The target was a PAS domain-containing protein from an unclassified Flavobacterium.

Target sequence: MGILKGPDHVYELANELYLQLIDKRDIIGKTVKEVLPELETQGIFEILDTVYRTGETFSANEMLIKLDRYGNGKLVDAYLNFIYQAHRDANNNIDGILFFANDVTEQVLSRKKSKKEKKCIRI

Starting minibinder sequence: SPSERLLEWLKTGFVRFLKFFPDVTRDEVKETIDDLESRAKEKGVSETEIDNFVDFLEKEAEKKFSQ

A model of the two together, with the target as the first chain:
Amino acid sequence: MGILKGPDHVYELANELYLQLIDKRDIIGKTVKEVLPELETQGIFEILDTVYRTGETFSANEMLIKLDRYGNGKLVDAYLNFIYQAHRDANNNIDGILFFANDVTEQVLSRKKSKKEKKCIRI
Amino acid sequence: SPSERLLEWLKTGFVRFLKFFPDVTRDEVKETIDDLESRAKEKGVSETEIDNFVDFLEKEAEKKFSQ
């Protein structure tokens, strides 16, 4: 989980689970675009901008996201559950986003394998 | 109040997290509760409000894992 501040989506907080998910450190004070530039072509910044503009919560189940986890330009597939929830200040202005993200790749791949095996057993 | 607004935001987010992330583990939920508690402490929320806040989060977590 973490918190983004302002219209440029600056990391104000990020917990250990999130840092492990993205395999990056020292992200506080950087924008999501600076830390995860690979997200620009995957529609994520448009989603963040929409949440920030409208205040409407966004959620995705088992969404395929490609991450440059190792910093070598090779993208790794991850299936993520994530939520973006806007914060409203005392003047009802949006000033940040609370986010949750969970890597469910193993669950997705295991379920697809189990579903395929059940289909083969079903006669 | 600013504290009430912050805590309601975090509570609402946590309830959505539990509902929308069905495969989340007990350990992941516990870490999330600890992180939300730490955020409330950093923002100067009183010890009494933090205790009530954590109690709320733990009760919601038990509802999820008891079903």
């Amino acid at each position: 989980m973490g918190i983004l501040k302002g219209p440029d989506h600056v990391y104000e907080l990020a917990n250990e689970l999130y840092l492990q998910l993205i395999d990056k450190r020292d992200i506080i004070g950087k924008t999501v675009k600076e830390v995860l530039p690979e997200l620009e072509t995957q529609g994520i910044f448009e989603i963040l901008d929409t949440v920030y503009r409208t205040g409407e919560t966004f959620s995705a189940n088992e969404m395929l996201i490609k991450l440059d986890r190792y910093g070598n330009g090779k993208l790794v597939d991850a299936y993520l559950n994530f939520i973006y929830q806007a914060h409203r200040d005392a003047n009802n202005n949006i000033d940040g986003i609370l986010f949750f993200a969970n890597d469910v790749t193993e669950q997705v791949l295991s379920r697809k394998k189990s579903k395929k095996e059940k289909k083969c057993i079903r006669i | 109040s600013p504290s009430e607004r912050l805590l309601e935001w975090l509570k609402t987010g946590f309830v959505r997290f539990l509902k929308f992330f069905p495969d989340v583990t007990r350990d992941e939920v516990k870490e999330t509760i600890d992180d939300l508690e730490s955020r409330a402490k950093e923002k100067g929320v009183s010890e009494t409000e933090i205790d009530n806040f954590v109690d709320f989060l733990e009760k919601e977590a038990e509802k999820k894992f008891s079903q």

All structures and effects on binding described here came from computational prediction, not from laboratory measurement.

The first mutant, F21N, was predicted to bind much worse than the starting design, which served as the current lead. Binder F21, in a loop, had rested against target N81, F82, I83, F100, A101 and N102. With asparagine, no reliable placement was found, suggesting that this patch of strands needed a large nonpolar partner.

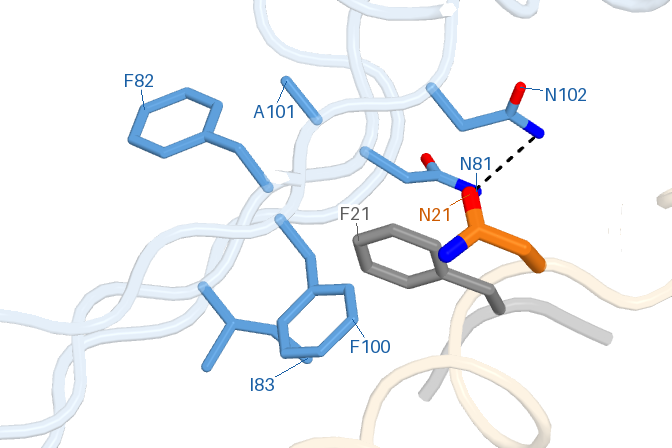
F21N beside target N81, I83, F100 and N102, with the old side chain gray, the new one orange and target residues blue. Only one of the repeated predictions is pictured each time, with dashes for its possible hydrogen bonds; the text goes by what most predictions agree on, which may be fewer bonds.

F21E was predicted to weaken binding. Of the phenylalanine's partners, the glutamate kept only target N102. The binder shifted, gaining some packing through its F17 and F20 but losing hydrogen bonds from its W9 backbone to target Q85 and from its D35 to target N15. A carboxylate was probably ill suited to covering target I83 and F100.

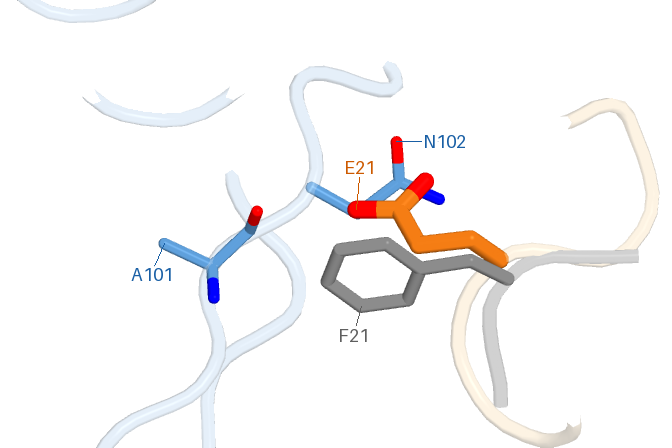
F21E near target A101 and N102, with the earlier binder superposed on the new pose.

E28K was computed to be highly unfavorable for binding. Binder E28, in helix 2, had lain against target L17, and the mutant could not be positioned with confidence. The charge reversal may have mattered, but this nonpolar contact did not explain the result.

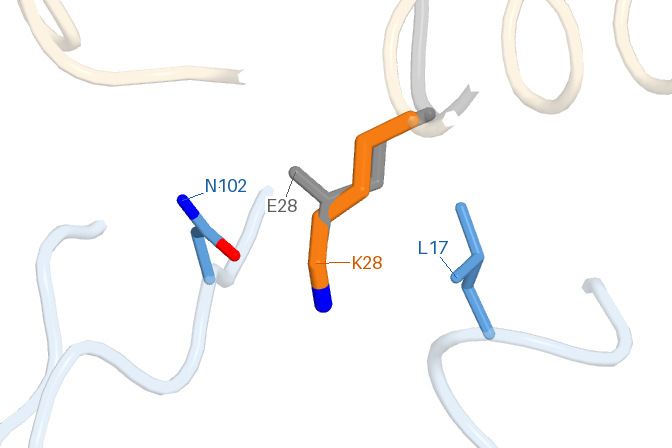
E28K with target L17 and N102.

For binding the target, G13A was modelled as severely detrimental. Binder G13, in helix 1, had only grazed target Q85, L98 and F100, yet alanine left no dependable pose. The helix probably approached the target too closely here to admit even a methyl group.

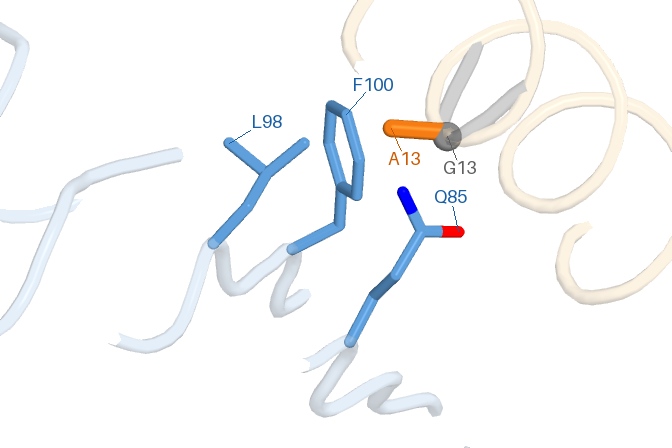
G13A placed on the earlier design's pose, facing target Q85, L98 and F100.

With L10D, F20V and D23E, the predicted complex seemed far more loosely bound and had no well-defined arrangement. Binder L10 and F20, in helix 1, had contacted target L98 and I83 respectively, while loop residue D23 had skimmed target Q107. Placing a charge against target L98 was plausibly costly, but the substitutions were not separated.

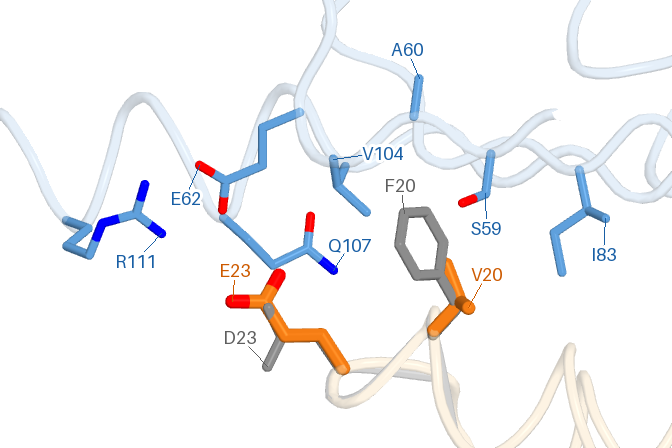
F20V and D23E near target S59, I83 and Q107.

W9R was predicted to make the binder engage the target much less well. Binder W9, in helix 1, had nestled among target I3, Q85, A86, H87, I97 and L98, with a hydrogen bond from its backbone to Q85 and another to the backbone of A86. Arginine gave no credible pose, probably because a flexible, charged chain could not replace the broad indole ring.

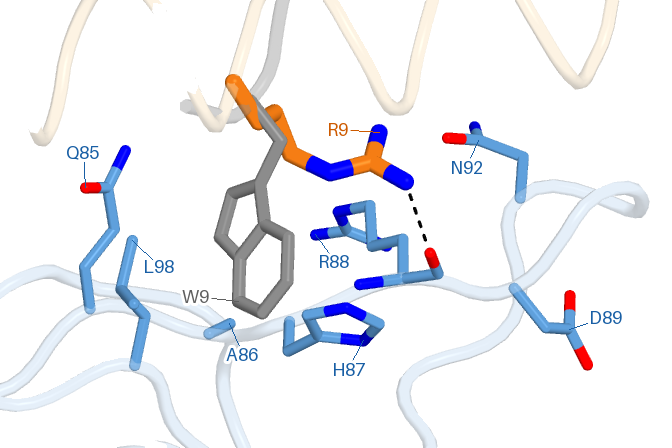
W9R among target Q85, A86, H87 and L98.

The computed effect of T12S, R16E and D35T was to strengthen binding greatly. In binder helix 1, S12 brushed target Q85 as threonine had, while E16 gave up the arginine's hydrogen bonds to target T57 and Q85 and only grazed target I83 and Q85. In helix 2, where aspartate had contacted and hydrogen-bonded to target N15, T35 packed against target M1, L13 and N15.

Nearby, binder E31 gained hydrogen bonds to the backbone of target E16 and L17, and binder T32 reached target M1. Threonine's methyl group may have seated helix 2 better on this partly nonpolar surface, although no substitution could be credited individually. All three were carried forward as the current lead.

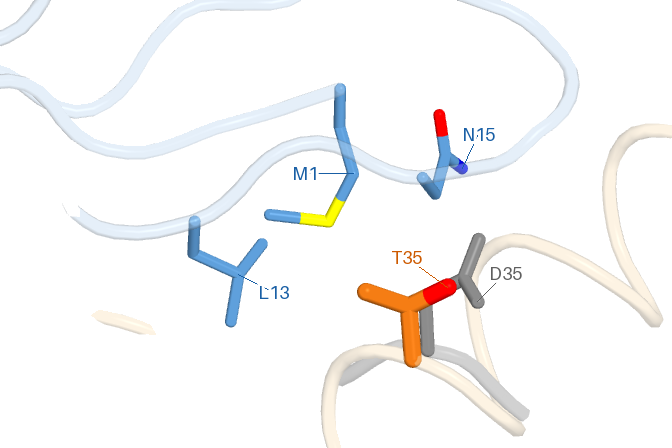
D35T with target M1, L13 and N15.

T32G was predicted to be very unfavorable for binding. Binder T32, in helix 2, had packed against target M1 and F100, whereas glycine retained only a faint contact with M1. A new hydrogen bond from binder S12 to target Q85 and a salt bridge from binder K43 to target E12 did not compensate. Removing the side chain probably left a gap and may have destabilized the helix.

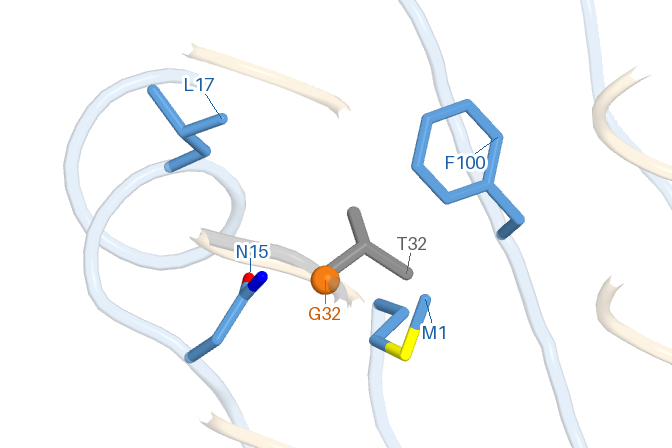
T32G with target M1, N15, L17 and F100.

In terms of modelled binding, F20N was beneficial. Binder position 20 lay against target I83 both before and after, so the contacts did not account for the gain. A compact polar residue may have suited a site bordered by target S59 and N61. F20N was added to the current lead.

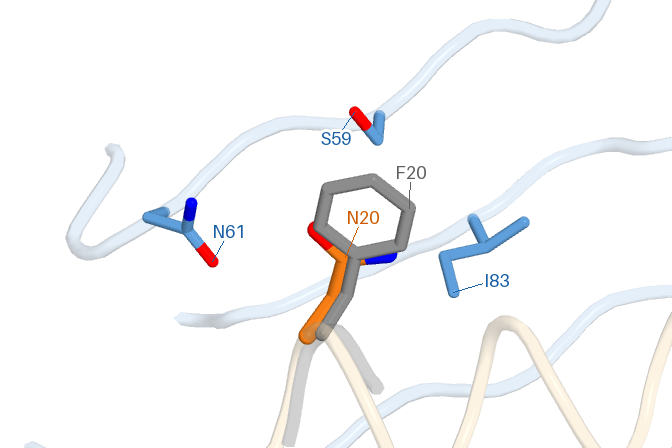
F20N beside target S59, N61 and I83.

With F21Y, the complex appeared much more loosely bound in the prediction. The tyrosine kept target F100 and N102, reached target L17 and hydrogen-bonded to the backbone of target A101, but left target N81, F82 and I83. The pose moved, and binder W9 lost its hydrogen bonds to target Q85 and A86. The extra hydroxyl apparently could not be accommodated in the original arrangement.

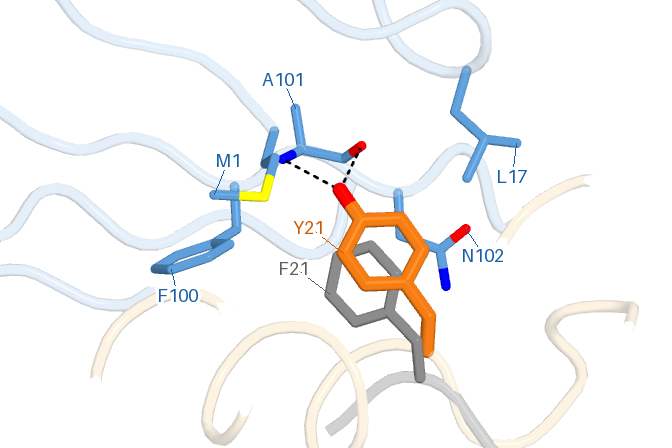
F21Y near target L17, F100, A101 and N102, with the earlier binder superposed on the new pose.

S12T, F17V and F21L together were expected to make the binder bind far worse. Binder T12 now packed against target Q85, and V17, in helix 1, still touched target F100, but L21 lost target A101 and N102. Despite new polar contacts elsewhere, binder W9 lost its hydrogen bonds to target Q85 and A86. Shrinking both aromatic residues plausibly thinned the hydrophobic core of the interface, although the individual effects were unresolved.

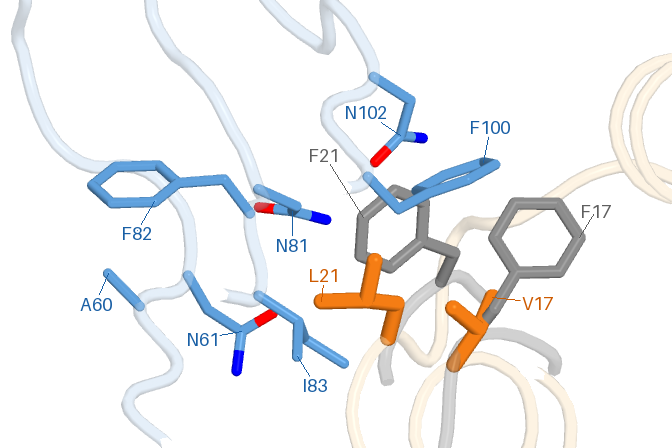
F21L and F17V with target N81, I83, F100 and N102.

The predicted effect of E28K, E31R and L36V, all in helix 2, was to weaken binding sharply. Binder K28 and V36 preserved the contacts with target L17 and M1 respectively. Binder R31, however, lost the glutamate's packing on target L17 and its hydrogen bonds to the backbone of target E16 and L17, probably because arginine cannot accept bonds from backbone amides. It could not take all the blame, since E28K alone had already been damaging.

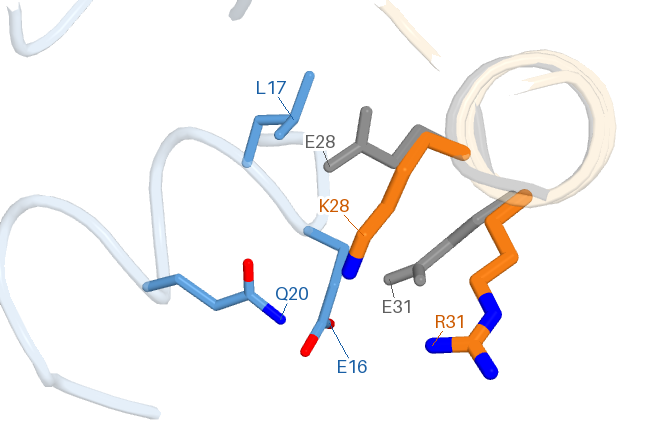
E31R and E28K near target E16, L17 and Q20, with the earlier binder superposed on the new pose.

F21L alone was computed to be strongly unfavorable for binding. The leucine kept the phenylalanine's partners except target F82, and binder T32 lost contact with target M1. Such a large penalty for modest contact changes suggested that the size and flat shape of the ring mattered as well as its hydrophobicity.

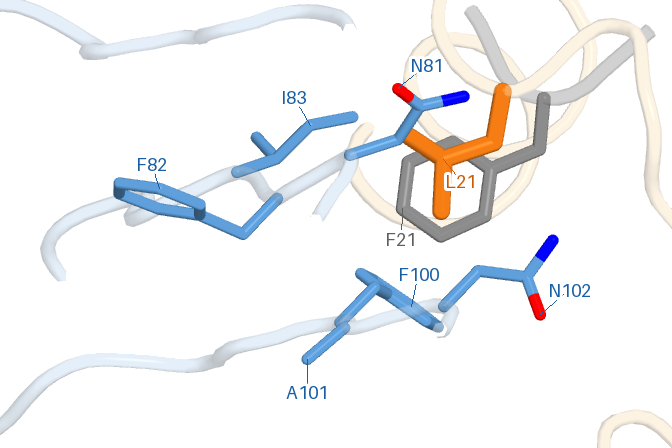
F21L among target N81, F82, I83, F100 and N102.

For binding the target, the combination of E16D, F21Y and E28L was predicted to be highly detrimental. Binder E16 had lightly touched target I83 and Q85, F21 had covered the patch around target F100, and E28 had met target L17. No trustworthy pose remained. F21Y had been harmful by itself, so little could be concluded about the other substitutions.

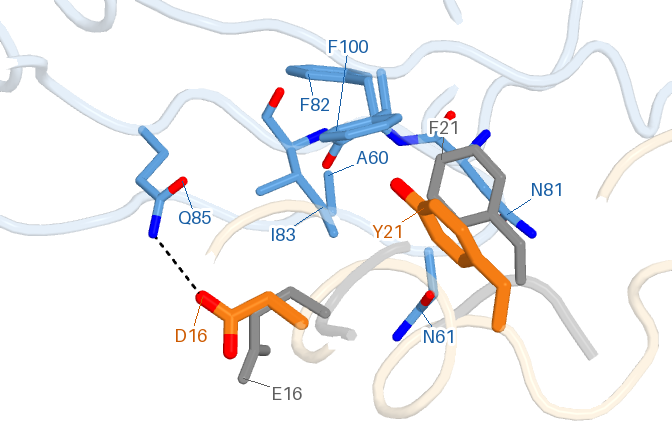
F21Y and E16D with target N81, I83, Q85 and F100.

With W9S, the modelled complex seemed far less tightly bound. Serine made only glancing contacts with target Q85, A86 and L98, and the tryptophan's packing and hydrogen bonds were gone. Together with W9R, this implied that the site needed the bulk and shape of the indole.

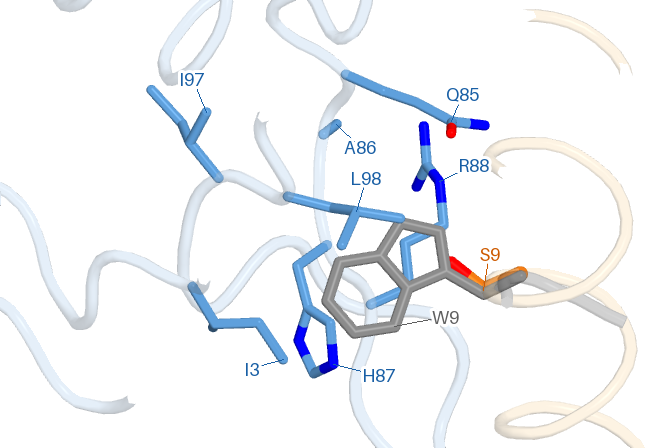
W9S among target I3, Q85, A86, H87 and L98.

E16M, N20G and K43E were predicted to leave the binder binding about as well as the current lead. Binder M16 settled against target T57 and I83, while G20 lost target I83 and only skimmed target N61 and N81. Binder position 43, in helix 2, made no persistent contact with either side chain. Gains and losses may have cancelled, and the substitutions were not retained.

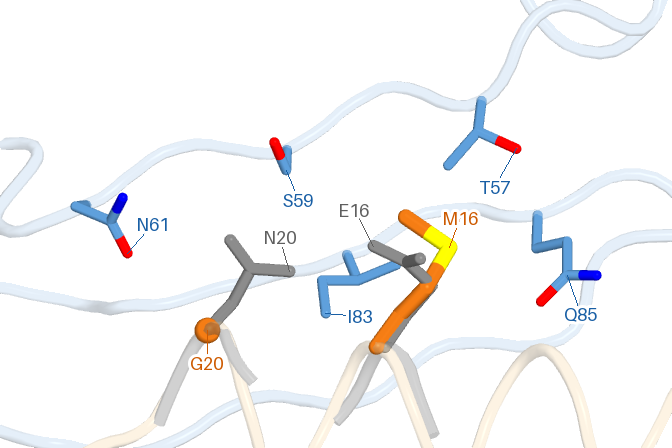
E16M and N20G near target T57, N61, I83 and Q85.

The computed effect of N20W was to weaken binding substantially. Like asparagine, tryptophan contacted target I83, so the contacts offered no explanation. Given the earlier gain from replacing phenylalanine, large aromatic side chains probably fitted this site poorly.

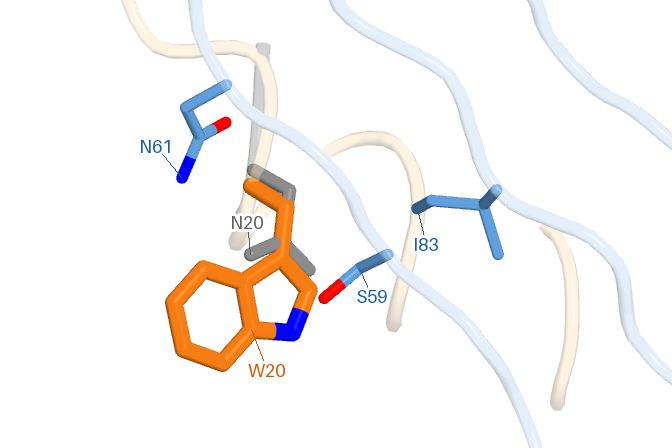
N20W beside target S59, N61 and I83.

E31D was predicted to be unfavorable for binding. The aspartate still packed against target L17 but exchanged the hydrogen bonds to the backbone of target E16 and L17 for one to target N15. Binder T35 meanwhile lost its own bond to that asparagine. With the charge unchanged, the shorter side chain probably lacked the reach to meet the target backbone.

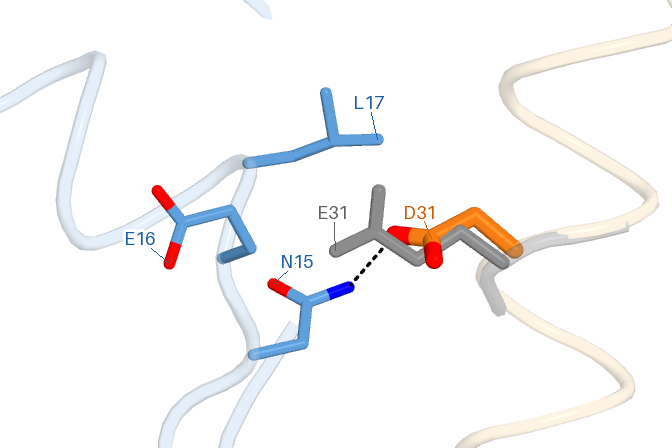
E31D with target N15, E16 and L17.

As for modelled binding, T32N was beneficial. Binder N32 preserved the threonine's packing against target M1 and F100 and added a hydrogen bond to target N15. The amide apparently supplied a polar partner while still filling the space that glycine had left empty. T32N was kept in the current lead.

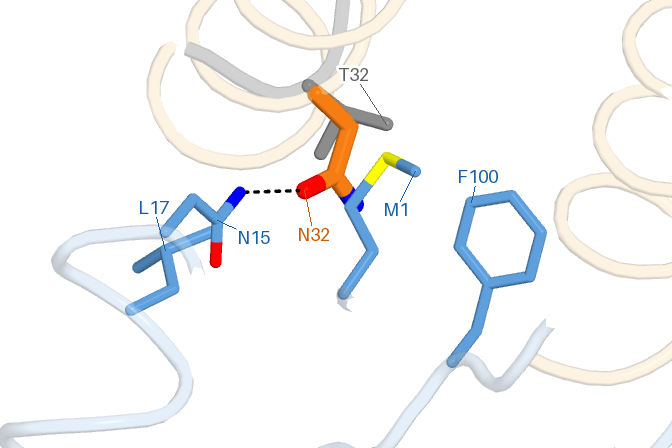
T32N with target M1, N15, L17 and F100.

This mutant was the best design overall. It carried T12S, R16E, F20N, T32N and D35T, had a confidently modelled interface and was predicted to bind far better than the starting design.

Final minibinder sequence: SPSERLLEWLKSGFVEFLKNFPDVTRDEVKENIDTLESRAKEKGVSETEIDNFVDFLEKEAEKKFSQ

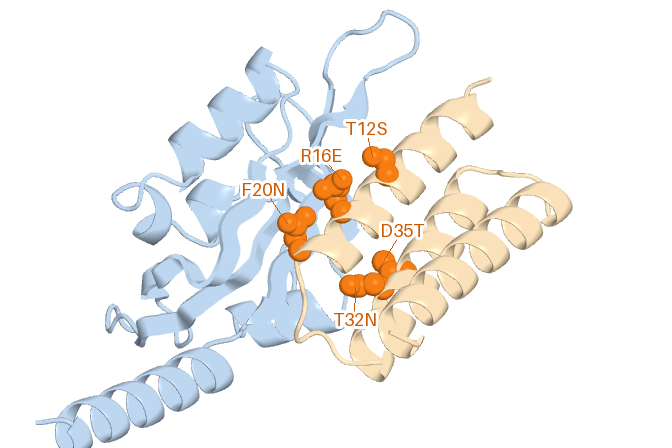
The final complex, with the target pale blue, the binder pale orange and side chains that differ from the start as orange spheres.

The predictions favored two aromatic anchors on the target's strands: binder W9 against target I3, Q85, A86, H87 and L98, and binder F21 against target N81 to I83 and F100 to N102. Every replacement tried at either position lowered predicted binding, even tyrosine and leucine at 21. Between the anchors, the models preferred glycine to alanine at binder position 13 and asparagine to large aromatics at 20. Binder L10 and F17 provided nonpolar contacts with target L98 and F100, although neither was varied alone.

Along binder helix 2, the predictions favored side chains that combined packing with hydrogen bonding: E31, long enough to reach the backbone of target E16 and L17, and N32 and T35, which both met target M1 and N15. The support for T35, like that for binder S12 and E16, came from a joint substitution. Binder R5 against target D89 and A90, and the salt bridge from binder R39 to target E12, persisted but were untested. Beyond preserving the anchors, the models argued against lysine at binder position 28, a shortened acid at 31 and loss of the side chain at 32.